# Reading an Antibody Interface on a DUF5678 Domain

## The two sequences

Our target is a DUF5678 domain-containing protein from an archaeal lineage, unclassified Candidatus Altiarchaeales; DUF marks a domain of unknown function.

Target sequence: MENKINAKSEWLGKHFKEIKEKYAGKYIAILNNKVISSGSTASDVLKELNDDELKKVEIIRIPSTNSVFY

The binder is an antibody Fv, a heavy-chain and a light-chain variable domain, numbered sequentially along each chain.

Starting design: VH: QVQLVQSGAEVKKPGSSVKVSCKASGGSFRNYVISWVRQAPGQGLEWMGGIIAGVGTANYAQKFQGRVTITADESTSTAYMELSSLRSEDTAVYYCARDGRFRSSETGRIYLLMDIWGQGTTVTVSS VL: QSALTQPASVSASPGQSITISCTGTSSDVGRLNYVSWYQQHPGKAPKLLIFDVSKRPSGVSHRFSGSKSGNTASLTISGLQAEDEADYYCASELEGLAVVFGTGTKVTVL

Predicted structure:
């Protein structure tokens, strides 16, 4: 598991298998332990968020399916 | 109100590198696009690349791929642009800009457009 | 990515109207769907003037209007004033944060 991902969300670490299966290779926006937006580019994700969400979300890129996490 | 303040003017020799900083104050930084745009004397605007600080991955114009590196530091709200292997043609004013979010009242669609600009950094490349 | 084509200069007297064109190539038709316009006074950073072809951000004068027809976007300045003397750039968003600027138009108020 990438250090950046672990440092930013314990929830993501616990649910990473599910997240990887659904969102591999995509960007996701996380708010309140929930994926609220996803897309192929970070710009696509940003365009779907309102201003309140934008201030609060964590946006990360999910590694492709061949990535290994311990 | 968000302000972008850039580092001071630079005089460089061909073959060297320059690193320009762009510090945001008075507003949010992490989930906004910071773009770099240059303008040679008497010439038009040229987009070089951009980054979202919270994501950390930069995008570059193909013309600059391999010579430009764009980074951001969330803890200091500062973006950086480094241009290597400088040539006389790289003499220009270099701007950073943060995107604003503009909503169409008709469709609700959001546009990310360069709204807030730094003051510009003059880089002169001469032998 | 080639720049969008604009006339190099346009001039008119105070009170008149001018129009600045911004043209893509025939392969660039989609690039003009979300055209924006920037104003730049000498020695200053650009300022956003129009987005989404025709929309004005808050605080931009009604004298500025935008339109699009086919592969050409247009910026119109009505009631030309001395402070409108500046350079004007169209811009189009590409994928992956990329932006293409037009070649720029110098507006001179006679």
């Amino acid at each position: 598991m990438e250090n950046k991902i672990n440092a930013k969300s314990e929830w993501l670490g616990k649910h990473f298998k599910e997240i990887k299966e659904k969102y591999a290779g995509k960007y996701i926006a996380i708010l309140n332990n929930k994926v609220i937006s996803s897309g192929s580019t970070a710009s696509d994700v940003l365009k779907e968020l309102n201003d309140d969400e934008l201030k609060k979300v964590e946006i990360i890129r999910i590694p492709s399916t061949n990535s290994v996490f311990y | 109100q968000v302000q972008l303040v850039q580092s001071g003017a630079e005089v460089k020799k061909p073959g060297s590198s320059v690193k320009v900083s762009c510090k945001a104050s008075g507003g949010s930084f992490r989930n906004y696009v910071i773009s770099w745009v240059r303008q040679a004397p008497g010439q038009g605007l040229e987009w070089m690349g951009g980054i979202i600080a919270g994501v950390g991955t930069a995008n570059y114009a193909q013309k600059f791929q391999g010579r430009v590196t764009i980074t951001a530091d969330e803890s200091t709200s500062t973006a950086y642009m480094e241009l290597s292997s400088l040539r006389s043609e790289d003499t220009a004013v270099y701007y950073c800009a943060r995107d604003g979010r503009f909503r169409s009242s008709e469709t609700g669609r959001i546009y990310l457009l360069m709204d807030i600009w730094g003051q510009g950094t003059t880089v002169t490349v001469s032998s | 990515q080639s720049a969008l084509t604009q006339p190099a200069s346009v001039s008119a007297s105070p009170g008149q109207s001018i129009t600045i064109s911004c043209t893509g190539t025939s392969s660039d038709v989609g690039r003009l769907n979300y055209v924006s316009w920037y104003q730049q006074h000498p020695g200053k950073a650009p300022k956003l003037l129009i987005f989404d072809v025709s929309k004005r951000p808050s605080g931009v004068s009604h004298r500025f209007s935008g339109s699009k027809s086919g592969n050409t976007a247009s910026l119109t300045i009505s009631g030309l004033q001395a402070e409108d003397e500046a350079d004007y750039y169209c811009a189009s968003e590409l994928e992956g944060l990329a932006v293409v600027f037009g070649t720029g138009t110098k507006v001179t108020v006679l």

## The site

The target surface combines helix residues (A42 to D44, L46 to E48, D51, L54 to K56), strand residues (Y27, E58, I59, R61) and loop residues (T41, L49, N50, V57). It offers greasy patches beside charged ones.

In the starting model, heavy-chain R30, N31 and Y32 sit near target L54, V57 and E58. Heavy-chain V55 meets target Y27 and I59, while heavy-chain R101 pairs with target D51. Light-chain E93 pairs with target K47.

Every structure and every binding outcome here is computed; none is measured. Each round makes its edits on the best design so far, which we call the reference.

## The loop tips and CDR-H1

Q: Any binding benefit from heavy-chain S104N made together with light-chain L94G?

A: None predicted. The pair is a liability, ranking worse than the reference. Neither original residue, one in CDR-H3 and one in CDR-L3, has a steady target contact, and the model gives no trustworthy placement for the new ones. The contacts don't explain this result.

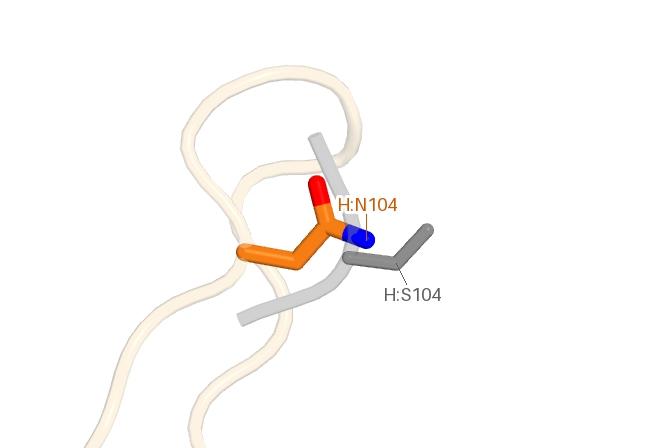
Close-up of heavy-chain S104N, with the old side chain gray, the new one orange and target residues blue; no target residue is close enough to be drawn. Throughout, dashed lines are the polar contacts of just the one model drawn; the text goes by what most predictions agree on, which may be fewer bonds.

Q: Is the variant with heavy-chain R30V and I110E worth synthesizing if the goal is tighter binding?

A: No, it is predicted to bind worse. In CDR-H1, R30 pairs with target E58 and its side chain hydrogen-bonds to the backbone of target V57. In CDR-H3, I110 only grazes target K47 and L49. Valine has no charge to offer E58, which may contribute, but the edits came together and the new pose is unreliable.

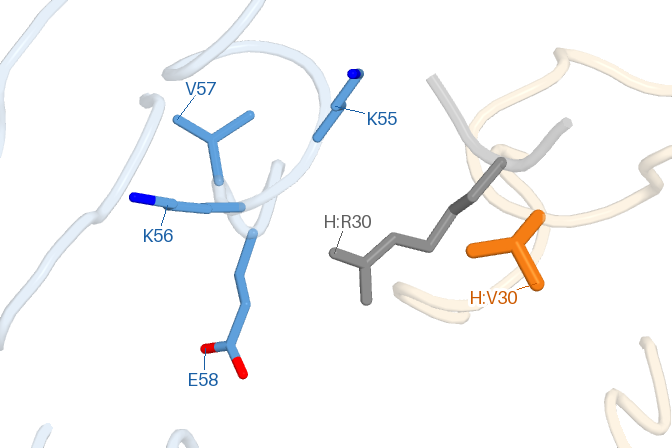
Close-up of heavy-chain R30V near target K55, K56, V57 and E58.

Q: What would you expect heavy-chain N31I and Y32T, both in CDR-H1, to do to the strength of binding, if anything?

A: Probably weaken it, by the prediction. In the reference, the N31 side chain hydrogen-bonds to the backbone of target L54 and V57, and both N31 and Y32 rest against L54. Isoleucine cannot make those side-chain hydrogen bonds, a likely part of the loss. The variant's own contacts are too uncertain to read.

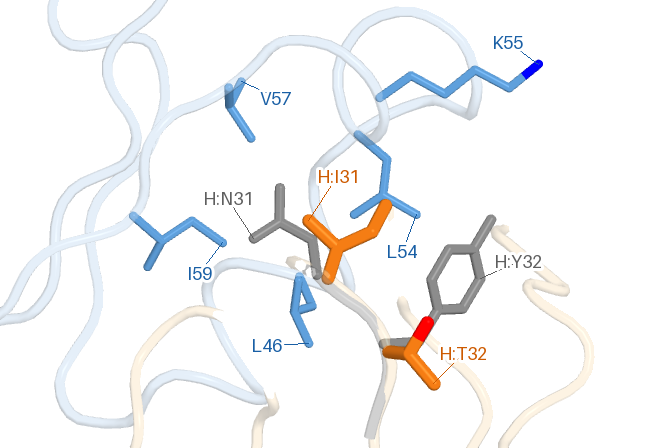
Close-up of heavy-chain N31I and Y32T, laid onto the earlier design's pose, near target L46, L54, K55, V57 and I59.

## CDR-H3 over the K47 to D51 stretch

Q: Any binding benefit from heavy-chain D99P with I110Y?

A: Yes, a predicted benefit, and both edits carry forward into the reference. Position 99 has no steady target contact before or after. Y110 packs against target K47, L49 and N50, where isoleucine merely grazed two of them, and its backbone hydrogen-bonds with that of K47. Nearby, heavy-chain R109 now pairs with target D44. Tyrosine's larger side chain plausibly helps, though D99P is not separated from it.

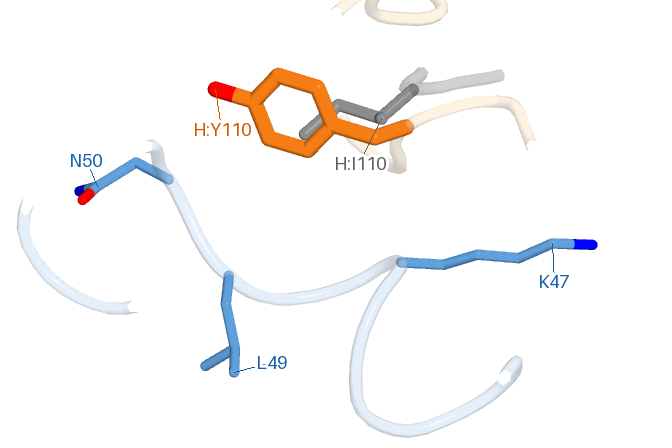
Close-up of heavy-chain I110Y near target K47, L49 and N50.

Q: Is the variant with heavy-chain N31L and R101K worth synthesizing for tighter binding?

A: No, it is predicted to bind far worse. N31 holds the backbone of target L54 and V57 through its side chain. R101 pairs with target D51, hydrogen-bonds to the backbone of L49 and packs on L54. Leucine loses N31's polar group, a plausible cost. Lysine keeps the positive charge at 101, so charge alone may not be enough there, but no confident placement survives to test that.

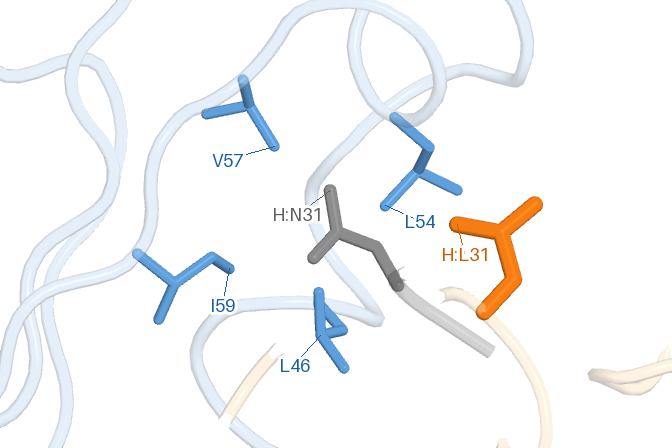
Close-up of heavy-chain N31L near target L46, L54, V57 and I59.

Q: What would you expect heavy-chain R101Y plus light-chain G96Y to do to binding strength?

A: Probably weaken it, and by a large predicted margin. Tyrosine cannot replace the positive charge that R101 sets against target D51, which may matter here. Light-chain G96, in CDR-L3, reaches target S43 through its own backbone, and the much bulkier tyrosine has no dependable modelled position. The round cannot divide the blame.

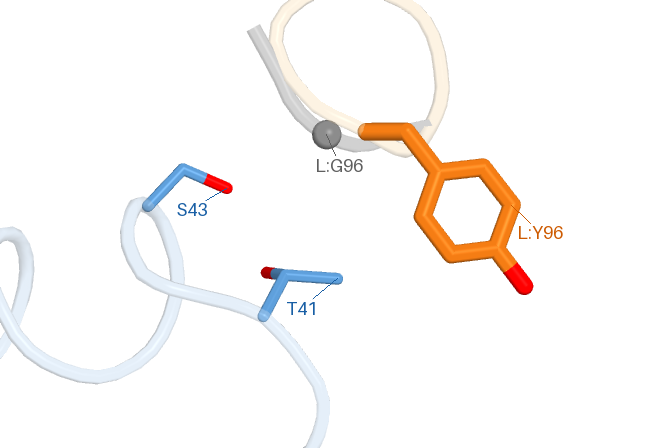
Close-up of light-chain G96Y, laid onto the earlier design's pose, near target T41 and S43.

Q: Any binding benefit from heavy-chain R101L and Y110F?

A: None; it is a large predicted liability. Leucine removes the charge facing target D51. Phenylalanine stays aromatic and differs from tyrosine by one hydroxyl. The lost charge is the plainer suspect, but only as an inference: neither edit was tried alone, and the new contacts cannot be trusted.

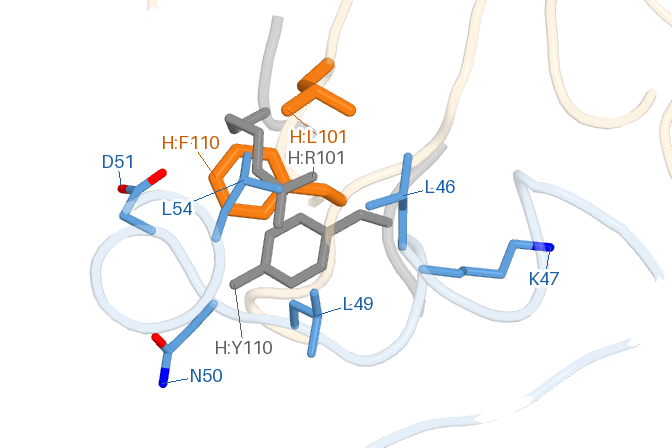
Close-up of heavy-chain Y110F and R101L near target L46, K47, L49, N50, D51 and L54.

Q: Is the variant with heavy-chain R109H and Y110I worth synthesizing if tighter binding is the goal?

A: No, it is predicted to bind worse. R109 pairs with target D44 and E48, although it also sits close to the like-charged K47. Histidine is a weaker carrier of positive charge, and isoleucine gives up the aromatic ring at 110. Either change could contribute; the model settles on no clear pose.

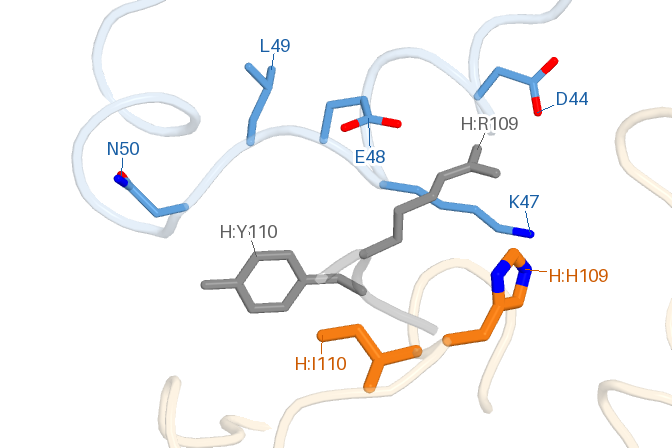
Close-up of heavy-chain Y110I and R109H, laid onto the earlier design's pose, near target D44, K47, E48, L49 and N50.

## CDR-H1 at L54 and CDR-L3 at S43

Q: What would you expect heavy-chain Y32S and light-chain G96D to do to binding strength?

A: Probably strengthen it, according to the prediction, so both edits join the reference. S32 gives up the tyrosine's packing on target L54. Light-chain D96 swaps a backbone hydrogen bond to target S43 for packing on T41. Elsewhere, heavy-chain S28 packs on target K55 and the R30 side chain hydrogen-bonds to K55's backbone. A polar aspartate plausibly suits the polar T41 and S43, but the gain belongs to the pair.

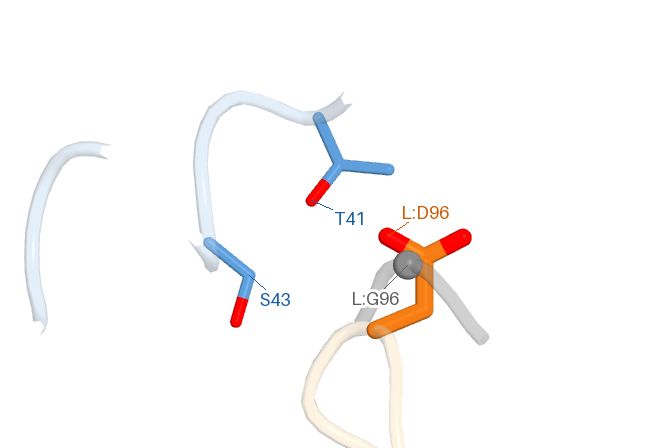
Close-up of light-chain G96D near target T41 and S43.

Q: Any binding benefit from heavy-chain Y110W together with light-chain L97N?

A: None. The prediction makes it a serious liability, far worse than the reference. Y110 covers target K47, L49 and N50, and light-chain L97 packs on S43. Tryptophan is aromatic but larger, so size may be a problem. Asparagine, meanwhile, gives up leucine's greasy side chain, and the uncertain pose leaves the cause open.

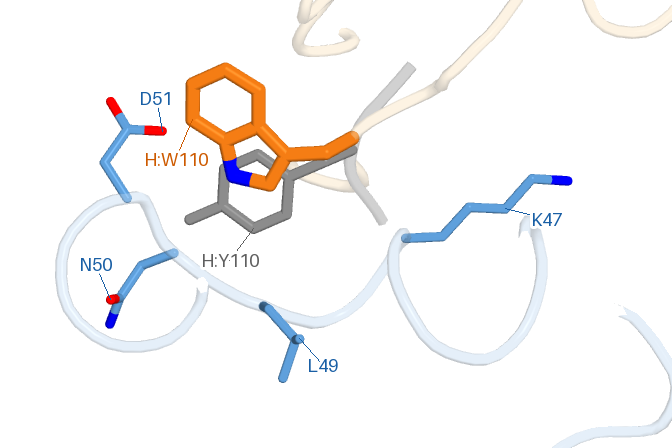
Close-up of heavy-chain Y110W near target K47, L49, N50 and D51.

Q: Is the variant with heavy-chain R30G and N31L worth synthesizing for tighter binding?

A: No, it is predicted to bind far worse. This time the contacts can be read. G30 has no steady target contact, where R30 had held the backbone of K55 and V57. L31 still packs on target I59 but loses N31's hydrogen bonds to the backbone of L54 and V57. Heavy-chain S28 also leaves K55. Losing two polar side chains likely hurts, with their shares unknown.

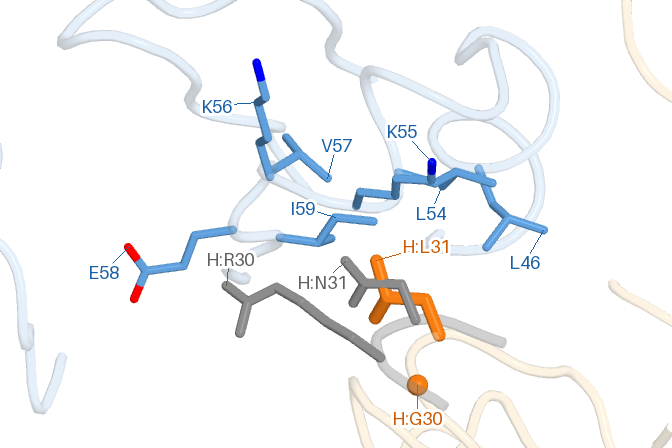
Close-up of heavy-chain N31L and R30G near target L46, L54, K55, K56, V57, E58 and I59.

## CDR-H2 at the Y27 strand, and its neighbors

Q: What would you expect heavy-chain T57D and light-chain L97Y to do to binding strength?

A: Probably strengthen it, the prediction says, and both edits enter the reference. T57, in CDR-H2, loses a hydrogen bond to target Y27, and D57 lies only loosely near Y27 and R61. Light-chain Y97 has just a light touch on S43. Gains appear elsewhere: the light-chain D96 side chain hydrogen-bonds to S43's backbone, and heavy-chain L112 packs on L46. Yet S28 and I52 lose contacts with K55 and A42. D57's negative charge near R61 may help, but the contacts don't settle it.

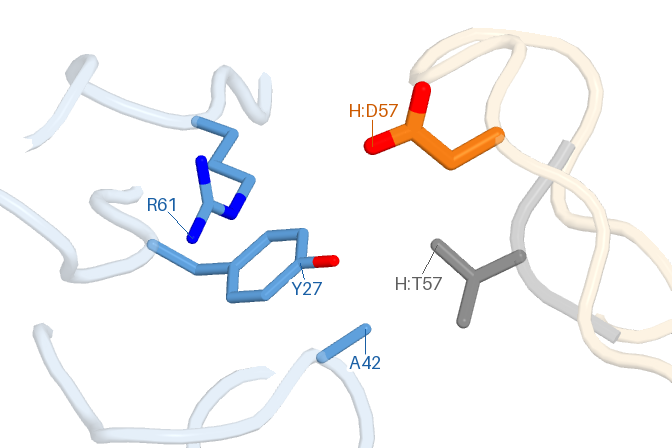
Close-up of heavy-chain T57D near target Y27, A42 and R61.

Q: Any binding benefit from heavy-chain N31P with R101K?

A: None; a large predicted liability. Proline has no polar side chain to replace N31's hold on the backbone of target L54 and V57, a likely cost. K101 again keeps its charge opposite D51, and again comes with a second edit, so its own effect stays hidden. No reliable pose emerges.

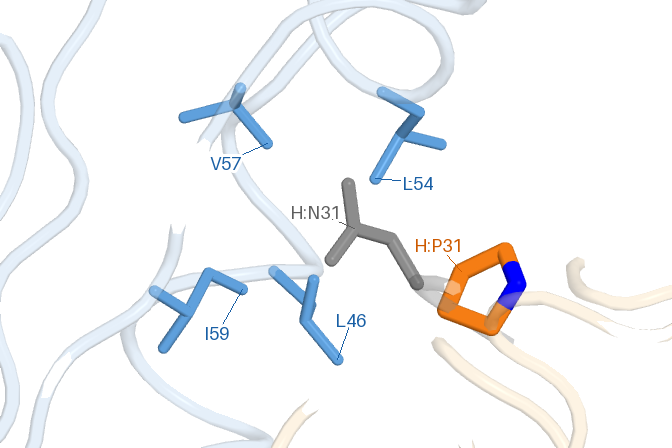
Close-up of heavy-chain N31P near target L46, L54, V57 and I59.

Q: Is the variant with heavy-chain D57N and Y110N worth synthesizing if the goal is tighter binding?

A: No, it is predicted to bind worse. N110 keeps the backbone link to target K47, and its side chain adds hydrogen bonds to the backbone of L46 and L49. But it no longer packs on L49 or N50, and heavy-chain N31 and R101 both lose packing on L54. The smaller, non-aromatic side chain at 110 may be one reason. N57 also drops a negative charge near R61.

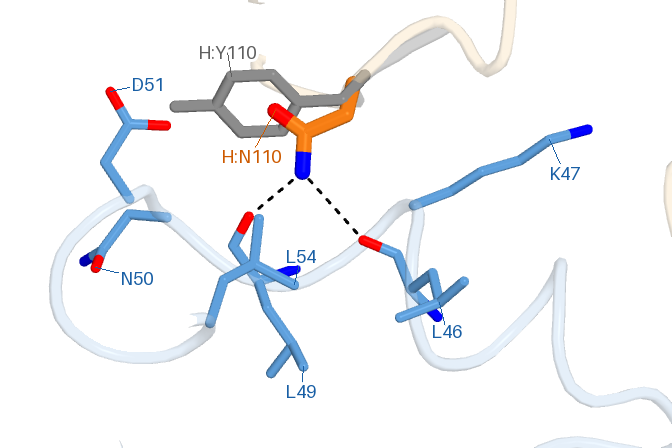
Close-up of heavy-chain Y110N near target L46, K47, L49, N50, D51 and L54.

## Around K47 and the S43 edge

Q: What would you expect heavy-chain L112K plus light-chain D96E to do to binding strength?

A: Probably weaken it, with a large predicted drop. L112 packs on target S43, L46 and K47. Lysine would bring a positive charge towards K47, a plausible problem. Light-chain D96 packs on T41 and hydrogen-bonds to S43; glutamate keeps the charge but is longer. Neither new residue is placed with confidence.

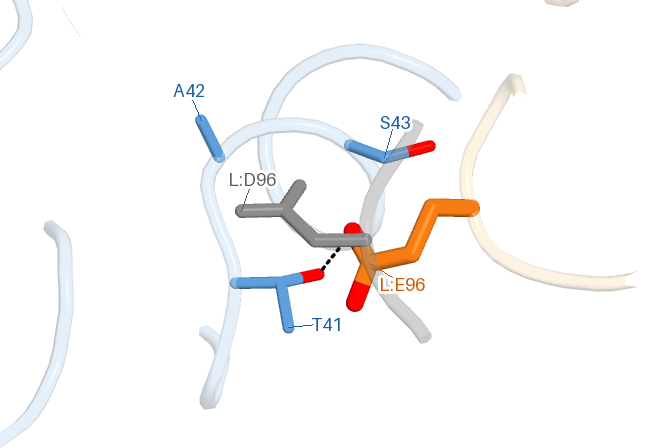
Close-up of light-chain D96E near target T41, A42 and S43.

Q: Any binding benefit from heavy-chain R109V and light-chain E93I?

A: None. It is a large predicted liability. V109 still packs on target K47 but loses R109's salt bridge with E48, and I93 loses E93's salt bridge with K47. Heavy-chain L112 also leaves S43 and L46. Removing two charged pairings at once is a likely cause, though the round cannot weigh them separately.

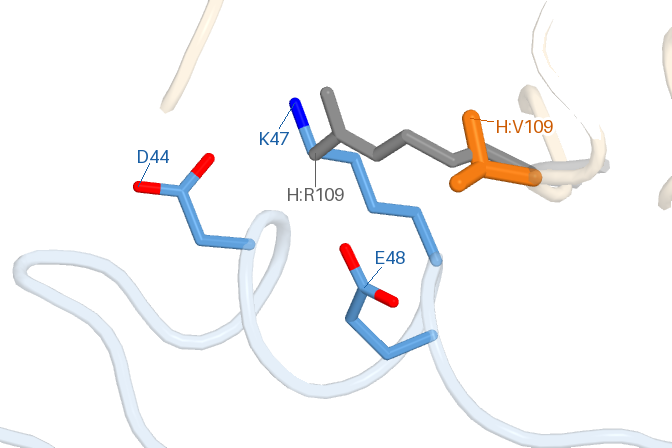
Close-up of heavy-chain R109V near target D44, K47 and E48.

Q: Is the variant with heavy-chain N31D and V55I worth synthesizing for tighter binding?

A: No, it is predicted to bind far worse. D31 is still polar, so polarity alone may not satisfy this position; its new negative charge is one possible difference. V55 packs on target Y27 and I59, and isoleucine is only slightly larger. The model offers no dependable pose to show which edit matters more.

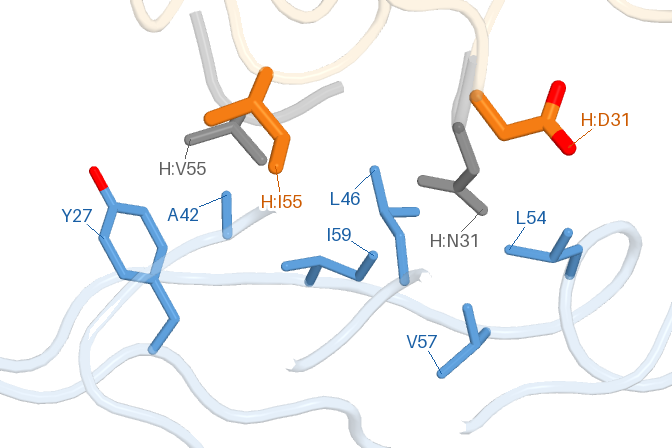
Close-up of heavy-chain N31D and V55I near target Y27, A42, L46, L54, V57 and I59.

Q: What would you expect heavy-chain Y110F and light-chain E93R to do to binding strength?

A: Probably weaken it, again by a large predicted margin. R93 would set a positive charge where E93 had paired with target K47, so repulsion is a reasonable inference. F110 keeps the ring without the hydroxyl, and its share remains unresolved.

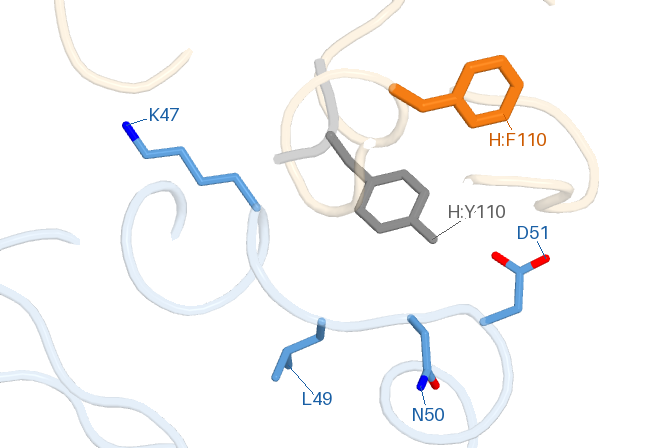
Close-up of heavy-chain Y110F near target K47, L49, N50 and D51.

## What this target wants from a binder

The overall best is the reference reached with T57D and L97Y. It also carries heavy-chain Y32S, D99P and I110Y and light-chain G96D. It is predicted to bind far better than the starting design, through an interface modelled with moderate confidence.

Final design: VH: QVQLVQSGAEVKKPGSSVKVSCKASGGSFRNSVISWVRQAPGQGLEWMGGIIAGVGDANYAQKFQGRVTITADESTSTAYMELSSLRSEDTAVYYCARPGRFRSSETGRYYLLMDIWGQGTTVTVSS VL: QSALTQPASVSASPGQSITISCTGTSSDVGRLNYVSWYQQHPGKAPKLLIFDVSKRPSGVSHRFSGSKSGNTASLTISGLQAEDEADYYCASELEDYAVVFGTGTKVTVL

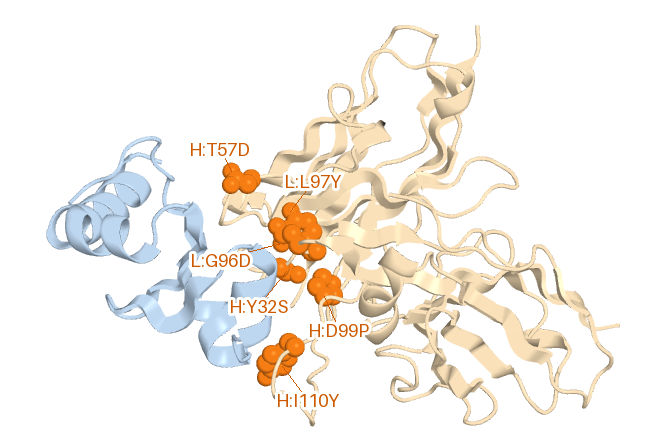
The whole final complex, with the target pale blue, the binder pale orange and the side chains that differ from the start as orange spheres.

The predictions favor an asparagine at heavy-chain 31, reaching the backbone of target L54 and V57. Isoleucine, leucine, proline and aspartate all appear in weaker variants. They also favor arginine at heavy-chain 101, facing D51; lysine, tyrosine and leucine fare poorly there. Every one of these replacements came with a partner, so none is condemned on its own.

At heavy-chain 110, tyrosine is the favored side chain over K47, L49 and N50. Isoleucine, phenylalanine, tryptophan, asparagine and glutamate all sit in lower-ranked pairs, which suggests that being aromatic is not enough by itself.

Around target K47, charge deserves care. The predictions favor keeping light-chain E93 opposite K47 and heavy-chain R109 beside E48, with a greasy L112 between S43 and K47. Next to T41 and S43, a short acidic side chain at light-chain 96 looks favorable. Heavy-chain V55 suits the greasy Y27 and I59 patch.

What to avoid, on this evidence, is trading those polar or charged side chains for greasy ones, or adding positive charge near K47. The support for D57, Y97, P99 and S32 is thinner: each arrived in a favored pair, and their own contacts explain little.